Designing a minibinder against a Ruminococcus flavefaciens thioesterase II family protein

Target sequence: MKLFCIPYSGGNANVYRDWEQRLSGLAKITAIEYRGHGSLFGQDLYNSISEVCDDLIERYFRNNHEKYIIYGHSLGSLVTYELTRELRKRGCLMPEHIVLASLRPPHLLYRRQKYTTMSKDAFMERIINLGNTPREVLENEELREIVFELLYADMKLVDDYAIDDIDVLDTPISVFAGIEDHEAPEDEMKEWNKYTSKKFELKMLGGNHFFAFQESGHDLLMGSLEALLRKYAW

Starting binder, 77 residues: RSRQTRRLERVIRRANRELSADDAIDLVKVALELFPDAARELAREFAASYGVDLDVDDPDFFERFAAFYARRRERLR

This is the structural model for those sequences.
């Protein structure tokens, strides 16, 4: 069983580096690297979710013949949903299950504040207030500009995304969010149930938007993913 | 070398000139987290310019780079 992990806005493959060890013996982890991020720094950034899906299918999914699950966080949740739609359209091997975290479903994205309509100063202030930007980045103007260009491009992918109608998948969906995450409230996360004809489950965990990568939220998520993976091992 | 990699190079070279050893090491650690391949190659090139060949794939790369940087500062005294 493979587990593909898709990062949040401004993130990279390294955010998942300890997940294989934490889930040892249950899945082989492939942490997805977005073009222009992490180990692909210097390459051109994406201009749409469709372009992200095209690139990821070519690099990771087109030639994969092993059973797999996808975990997506924030931006990665939207990418996971669209990727699953595109895999179905192309007749590729479908994921056994998708796991979506920390982003309201597509039909409710209109409620999300758009980052690309803000002034540059307002955007920077908003990103700083999310609290996931290292001090060293904030204190170095040129490094800050590099990082915030990546963040802006990624936020634009979500801001520009829209669907006309809900497309219902034949893939089971599990959703997770932090109790303190105002961008992923429980009542809106529940509406991901409209996106599958198969099993749906929702679990709210302690933490904020980045609960999956912080102390107790990380541990609780690992326990839940372990339980999910054990279902597919049998 | 891409425009973005040249920007990162300027960040690292400036940090090595202007920051304390501890602050420069902290910045390089963050750069390695965010841009692992580009930052590893830039750190290696920096050490090689002083005649030191650090293995960028060594799991102890950070400790070895920190030791190199501390010794360089000691000689400048």
């Amino acid at each position: 069983m493979k587990l593909f992990c898709i990062p949040y806005s401004g993130g990279n493959a390294n955010v998942y580096r300890d997940w294989e060890q934490r889930l040892s013996g249950l899945a082989k982890i492939t942490a997805i690297e977005y073009r222009g991020h992490g180990s692909l720094f210097g390459q051109d950034l994406y201009n749409s979710i469709s372009e992200v899906c095209d690139d990821l299918i070519e690099r990771y999914f087109r030639n994969n013949h092993e059973k797999y699950i996808i975990y997506g966080h924030s931006l990665g949740s939207l990418v996971t949903y669209e990727l699953t739609r595109e895999l179905r359209k192309r007749g590729c091997l479908m994921p056994e299950h998708i796991v979506l975290a920390s982003l309201r479903p597509p039909h409710l994205l209109y409620r999300r504040q758009k980052y690309t309509t803000m002034s540059k100063d307002a955007f920077m202030e908003r990103i700083i207030n999310l609290g996931n930007t290292p001090r060293e980045v904030l204190e170095n103007e040129e490094l800050r500009e590099i990082v915030f260009e990546l963040l802006y491009a990624d936020m634009k992918l979500v801001d520009d995304y829209a669907i006309d109608d809900i497309d219902v998948l034949d893939t089971p969906i599990s959703v997770f969010a932090g109790i303190e995450d105002h961008e992923a409230p429980e009542d809106e996360m529940k509406e991901w149930n409209k996106y599958t004809s198969k099993k749906f489950e929702l679990k709210m965990l302690g933490g904020n938007h980045f609960f999956a990568f912080q102390e107790s939220g990380h541990d609780l998520l690992m326990g839940s993913l372990e339980a999910l993976l054990r279902k597919y091992a049998w | 070398r891409s425009r973005q990699t040249r920007r990162l190079e300027r960040v690292i070279r400036r940090a090595n000139r202007e920051l304390s050893a501890d602050d420069a090491i902290d910045l390089v650690k963050v750069a390695l987290e965010l841009f692992p391949d580009a930052a590893r190659e830039l750190a290696r090139e920096f050490a090689a310019s002083y005649g030191v060949d650090l293995d960028v794939d060594d799991p102890d790369f950070f400790e070895r780079f920190a030791a190199f940087y501390a010794r360089r500062r000691e000689r400048l005294r």

The target site combines a helical stretch, carrying nonpolar L143, I146 and L150 among acidic E142 and E149, with a loop running from G38 through F41 to G42. Target N12, N14, R17 and the segment around R135 lie alongside. All structures and binding effects here come from computation, not experiment. Each variant is compared with the working design, the best so far, which is initially the starting binder.

1. We begin with F to H at position 35, a binder loop residue that rests against target F41, I146 and L150. Where this mutation is made, predicted affinity falls sharply. H35 keeps F41 and hydrogen-bonds to the target's G38 backbone, but loses I146 and L150. A smaller, polar ring probably suits this oily patch poorly.

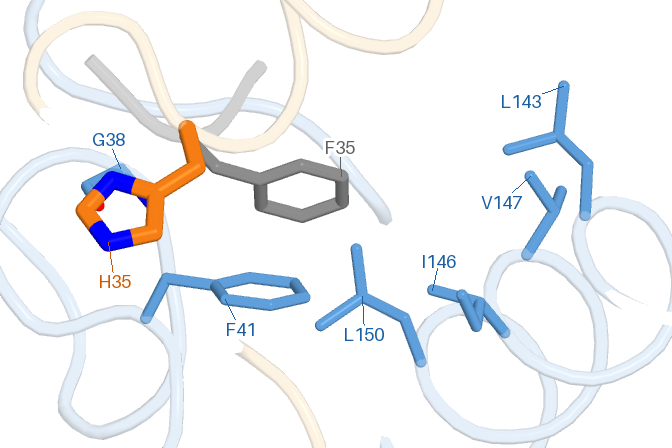
F to H at position 35 near target G38, F41, I146 and L150, with the old side chain gray, the new one orange and target residues blue. Only one of the repeated predictions is pictured each time, with dashes for its possible hydrogen bonds; the text goes by what most predictions agree on, which may be fewer bonds.

2. Next, F to V at position 35 puts a small branched side chain in place of the ring touching target F41, I146 and L150. From what the model says, this likely diminishes binding greatly. No reliable bound arrangement emerges. Valine is nonpolar but may be too short to span the patch.

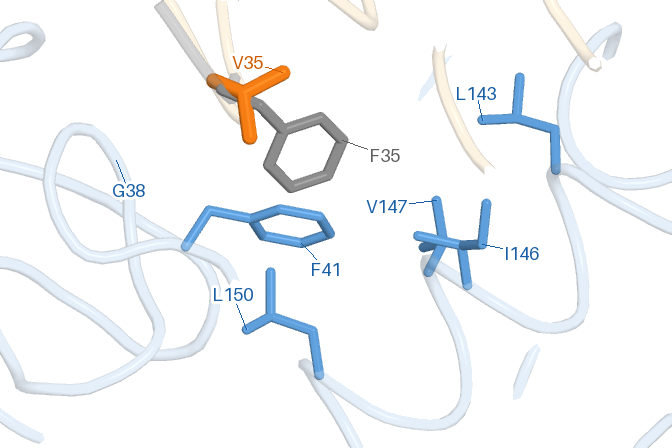
F to V at position 35, with target F41, I146 and L150.

3. F to I at position 35 offers the same patch a somewhat longer branched side chain. The prediction is much weaker binding than the working design. Again the binder cannot be placed with confidence, suggesting that hydrophobicity alone does not replace the ring.

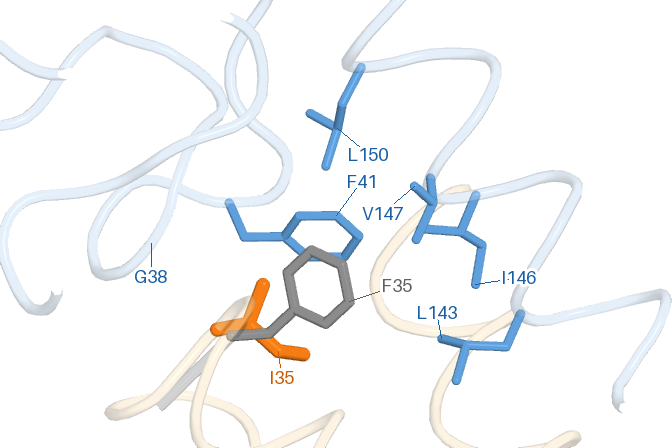
F to I at position 35, beside target F41, I146 and L150.

4. This variant pairs Q to L at position 4, in helix 1 against target F41 and G42, with V to Y at position 30, in helix 2 against target P134 and E136. It should bind far less avidly than the working design. L4 keeps only F41. Y30 reaches target T133, P134, V137 and V147, while binder D26 loses its salt bridge to target R135. The bulky ring may displace helix 2, though either mutation could be responsible.

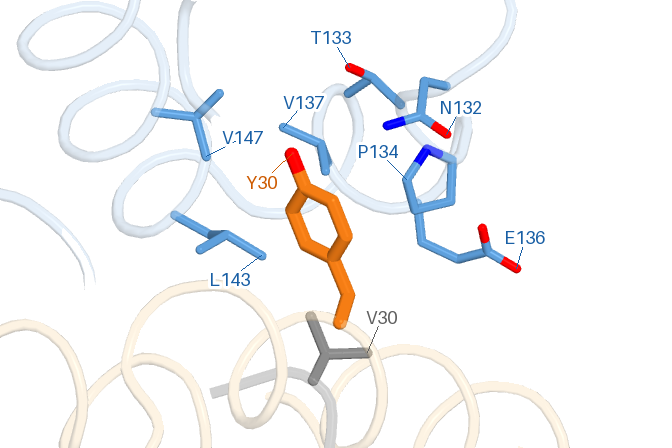
V to Y at position 30, among target T133, P134, E136, V137 and V147.

5. L to F at position 8 enlarges a helix 1 residue that leans on target F41. If this mutation is made, binding is likely to be poorer. F8 still meets F41, but binder Q4 leaves target G42 and binder L27 leaves target N140. The extra bulk perhaps shifts how the helices sit.

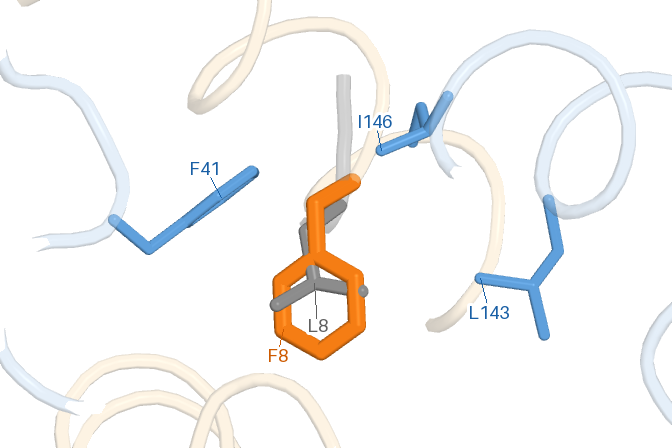
L to F at position 8, near target F41, L143 and I146.

6. F to L at position 35 tests another aliphatic side chain against target F41, I146 and L150. Following this mutation, computed binding is greatly reduced, and no dependable complex is found. The patch seems to need phenylalanine's broad, flat, nonpolar face.

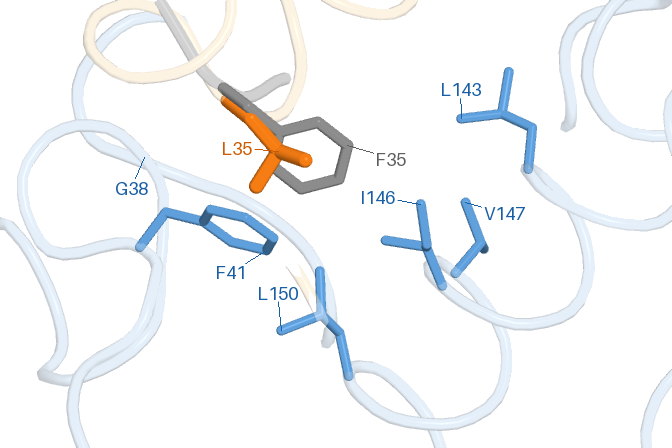
F to L at position 35, with target F41, I146 and L150.

7. Helix 1 receives R to L at position 7 and R to P at position 10. Binder R7 touches target I146 and pairs with E149, while binder R10 pairs with target E142. Where both mutations are made, modelled affinity drops steeply. L7 moves to F41, and P10 merely rests on E142. Losing these salt bridges could be costly, as could proline, which lacks the backbone NH a helix needs.

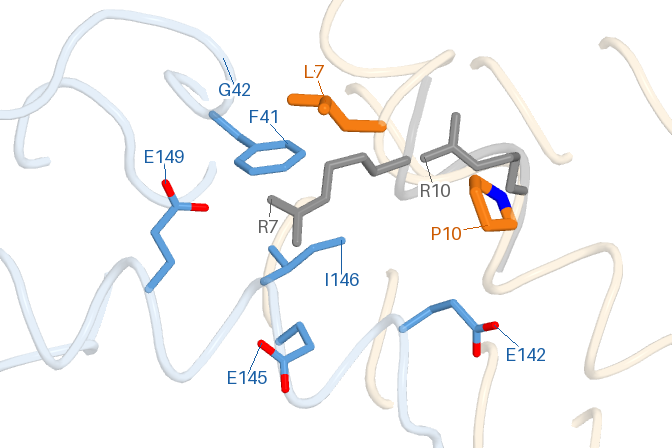
R to L at position 7 and R to P at position 10, near target F41, E142, I146 and E149.

8. L to V at position 8 and F to V at position 35 shrink two side chains that share target F41. The model says this likely diminishes binding severely. Both valines touch F41, but V35 misses target I146 and L150. The position 35 mutation was already very costly alone, so we learn little about position 8.

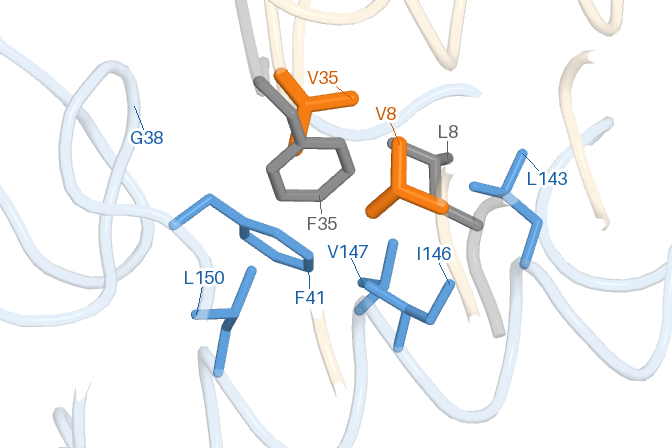
F to V at position 35 and L to V at position 8, around target F41, I146 and L150.

9. Q to R at position 4, beside target F41 and G42, accompanies F to L at position 35, on the nonpolar patch. The predicted result is greatly weakened binding, with no trustworthy placement. L35 behaved similarly alone, and R4 does not appear to rescue it.

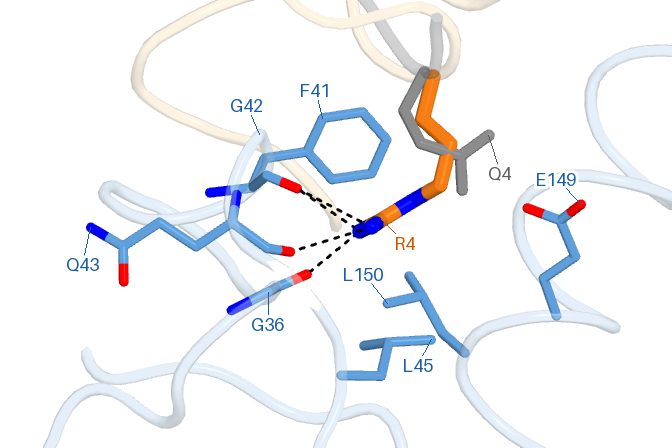
Q to R at position 4, near target F41, G42 and Q43.

10. V to R at position 30, facing target P134 and E136, comes with F to Y at position 35, which adds a hydroxyl to the ring on target F41, I146 and L150. This binder should bind much less avidly than the working design. Its position on the target is uncertain. Burying either a charge or a hydroxyl could be unfavorable, but we cannot separate the two.

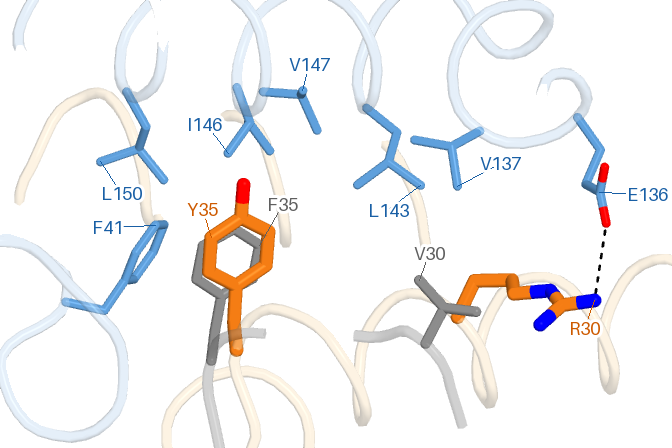
F to Y at position 35 and V to R at position 30, with target F41, E136, I146 and L150.

11. V to L at position 11, in helix 1 on target E142 and L143, joins P to A at position 36, in helix 3 on target G38 and S39. If both are made, binding is likely to be far poorer. L11 keeps its partners, but A36 loses G38, and binder E33 loses its salt bridge to target R17. Proline's rigidity may help position the neighboring loop, although leucine's shape could also be at fault.

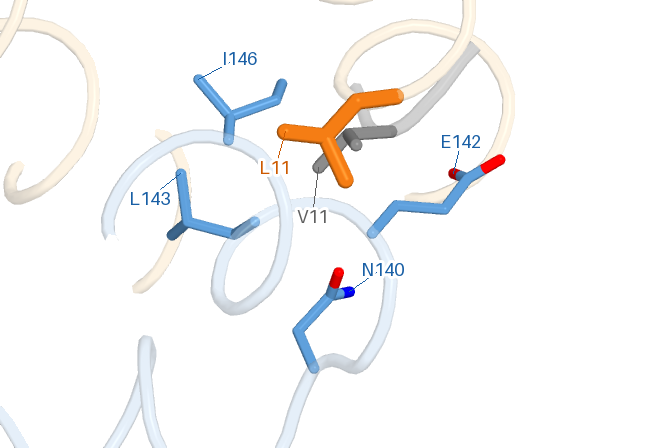
V to L at position 11, beside target E142, L143 and I146.

12. T to M at position 5, which only grazes target F41, is combined with V to R at position 11, on target E142 and L143. Following these mutations, predicted binding is heavily reduced, and the model settles on no clear arrangement. A long, charged side chain may fit badly against L143, though M5 is untested alone.

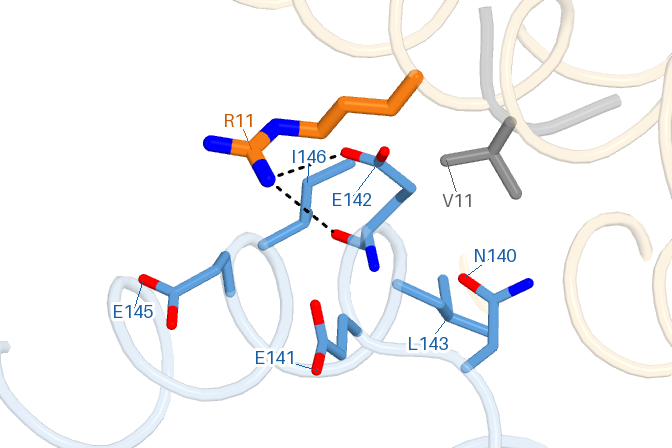
V to R at position 11, near target E142, L143 and I146.

13. Helix 2 takes L to S at position 27 and E to V at position 33. Binder L27 lies against target N140 and L143. Binder E33 makes backbone hydrogen bonds with target N12 and N14 and a salt bridge with R17. With both mutations, expected affinity plunges. S27 hydrogen-bonds to N140 but leaves L143, and V33 retains only N12. Lost nonpolar packing, lost charge pairing or both may explain this.

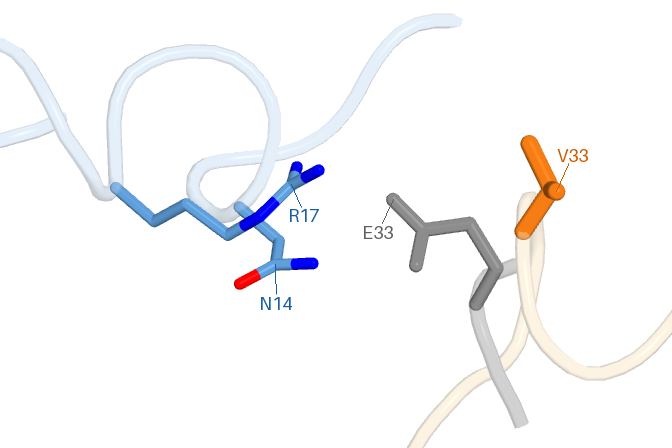
E to V at position 33, with target N14 and R17.

14. V to I at position 11 adds one carbon to the side chain on target E142 and L143. From what the model says, this likely enhances binding, and it becomes the working design. I11 keeps both partners. Binder R14 replaces R10 in pairing with E142, and binder F35 trades target L150 for L143. Isoleucine may fill the space better while preserving valine's branching near the backbone.

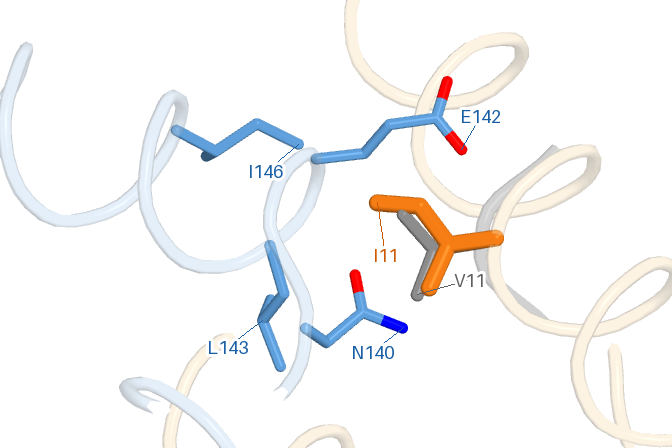
V to I at position 11, beside target E142, L143 and I146.

15. S to A at position 49 alters a helix 3 residue with no lasting target contact. Binding is predicted to be much weaker than in the working design. A49 also stays clear of the target, and the salt bridge to target E142 passes from binder R14 back to R10. These contacts do not explain so large a loss.

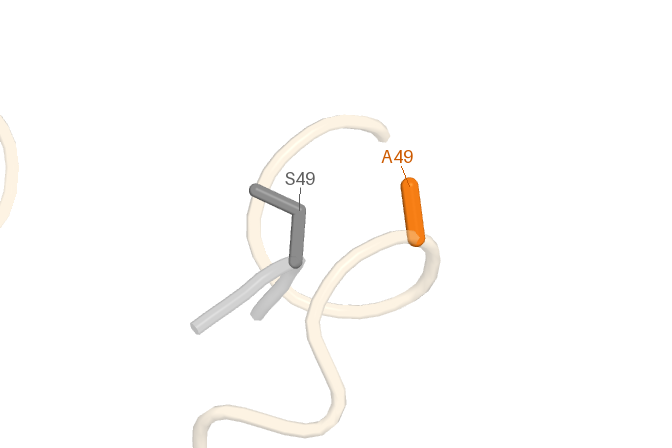
S to A at position 49, with no target residue close enough to draw.

16. V to A at position 30 trims the side chain on target P134 and E136. This binder should bind about as avidly as the working design, so V30 stays. A30 keeps only E136, while binder F35 regains target L150. The P134 contact appears dispensable.

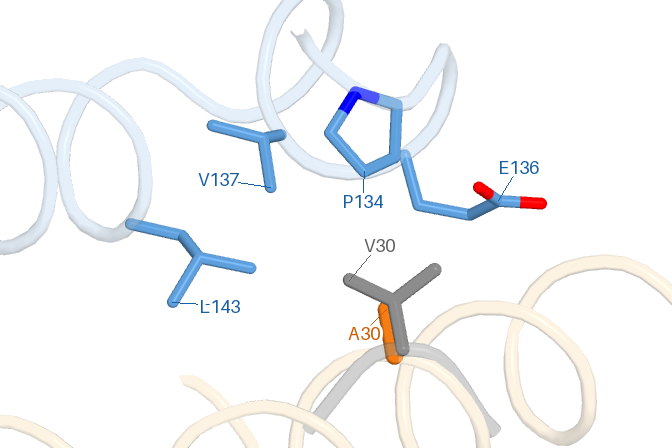
V to A at position 30, near target P134, E136 and V137.

17. D to K at position 37, in helix 3 against target S39, comes with R to Y at position 72, in helix 4 and without a steady target contact. If both are made, binding is likely to be better, and both are carried forward. K37 still touches S39, Y72 stays off the interface, and binder L27 gains target E136. The contacts offer no clear explanation, and neither mutation can be credited alone.

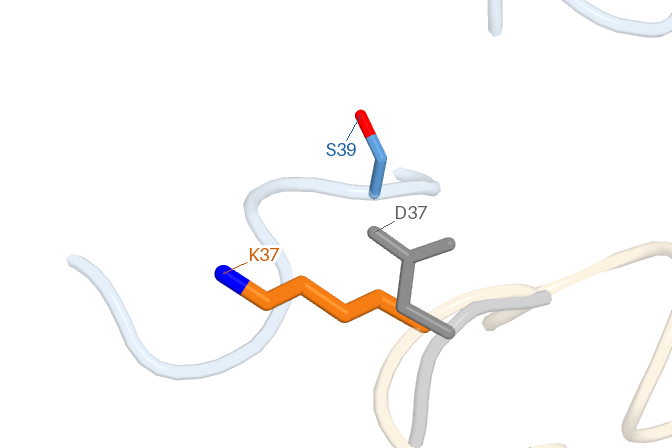
D to K at position 37, beside target S39.

18. E to D at position 33 shortens the acidic residue that meets target N12, N14 and R17. Following this mutation, computed binding is essentially unaltered, so E33 stays. D33 preserves the backbone hydrogen bonds and the salt bridge, suggesting that either length can deliver the charge.

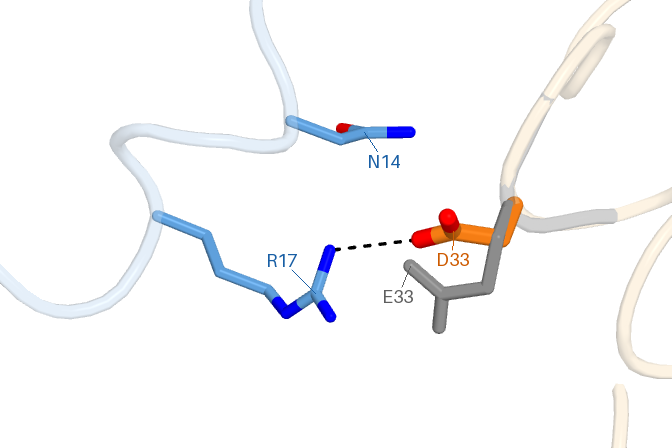
E to D at position 33, with target N14 and R17.

The best design overall is variant 17, carrying V to I at position 11, D to K at position 37 and R to Y at position 72. Its interface is confidently modelled, and it is predicted to bind better than the starting binder.

Final sequence: RSRQTRRLERIIRRANRELSADDAIDLVKVALELFPKAARELAREFAASYGVDLDVDDPDFFERFAAFYARYRERLR

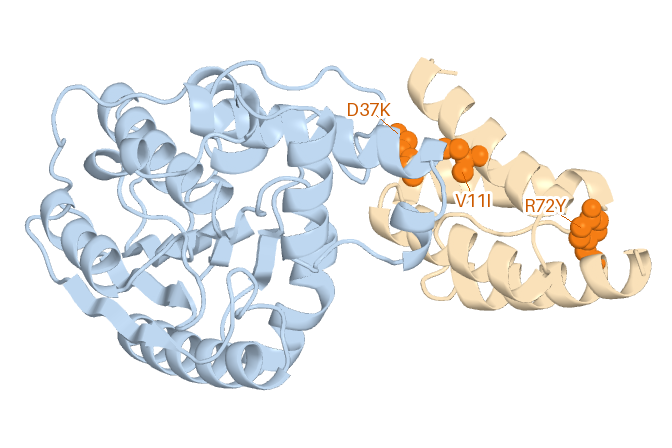
The final complex, with the target pale blue, the binder pale orange and side chains that differ from the start as orange spheres.

For this target, the predictions favor a nonpolar core centered on binder F35, against target F41 and I146. H, V, I and L all fare badly there. They favor I over V at binder position 11, against target L143, and L over F at position 8, against target F41. Binder position 30 accepts small side chains, V or A.

Around that core, the favored designs keep complementary charges: binder R7 for target E149, R10 or R14 for target E142, D26 for target R135, and E or D at position 33 for target R17. They also retain binder L27, P36 and S49, while K37 and Y72 are supported only as a pair. The predictions argue against replacing F35 or putting A at position 49. More tentatively, since these were tried only in combination, they discourage proline at position 10, arginine at position 11 and bulky residues at position 30.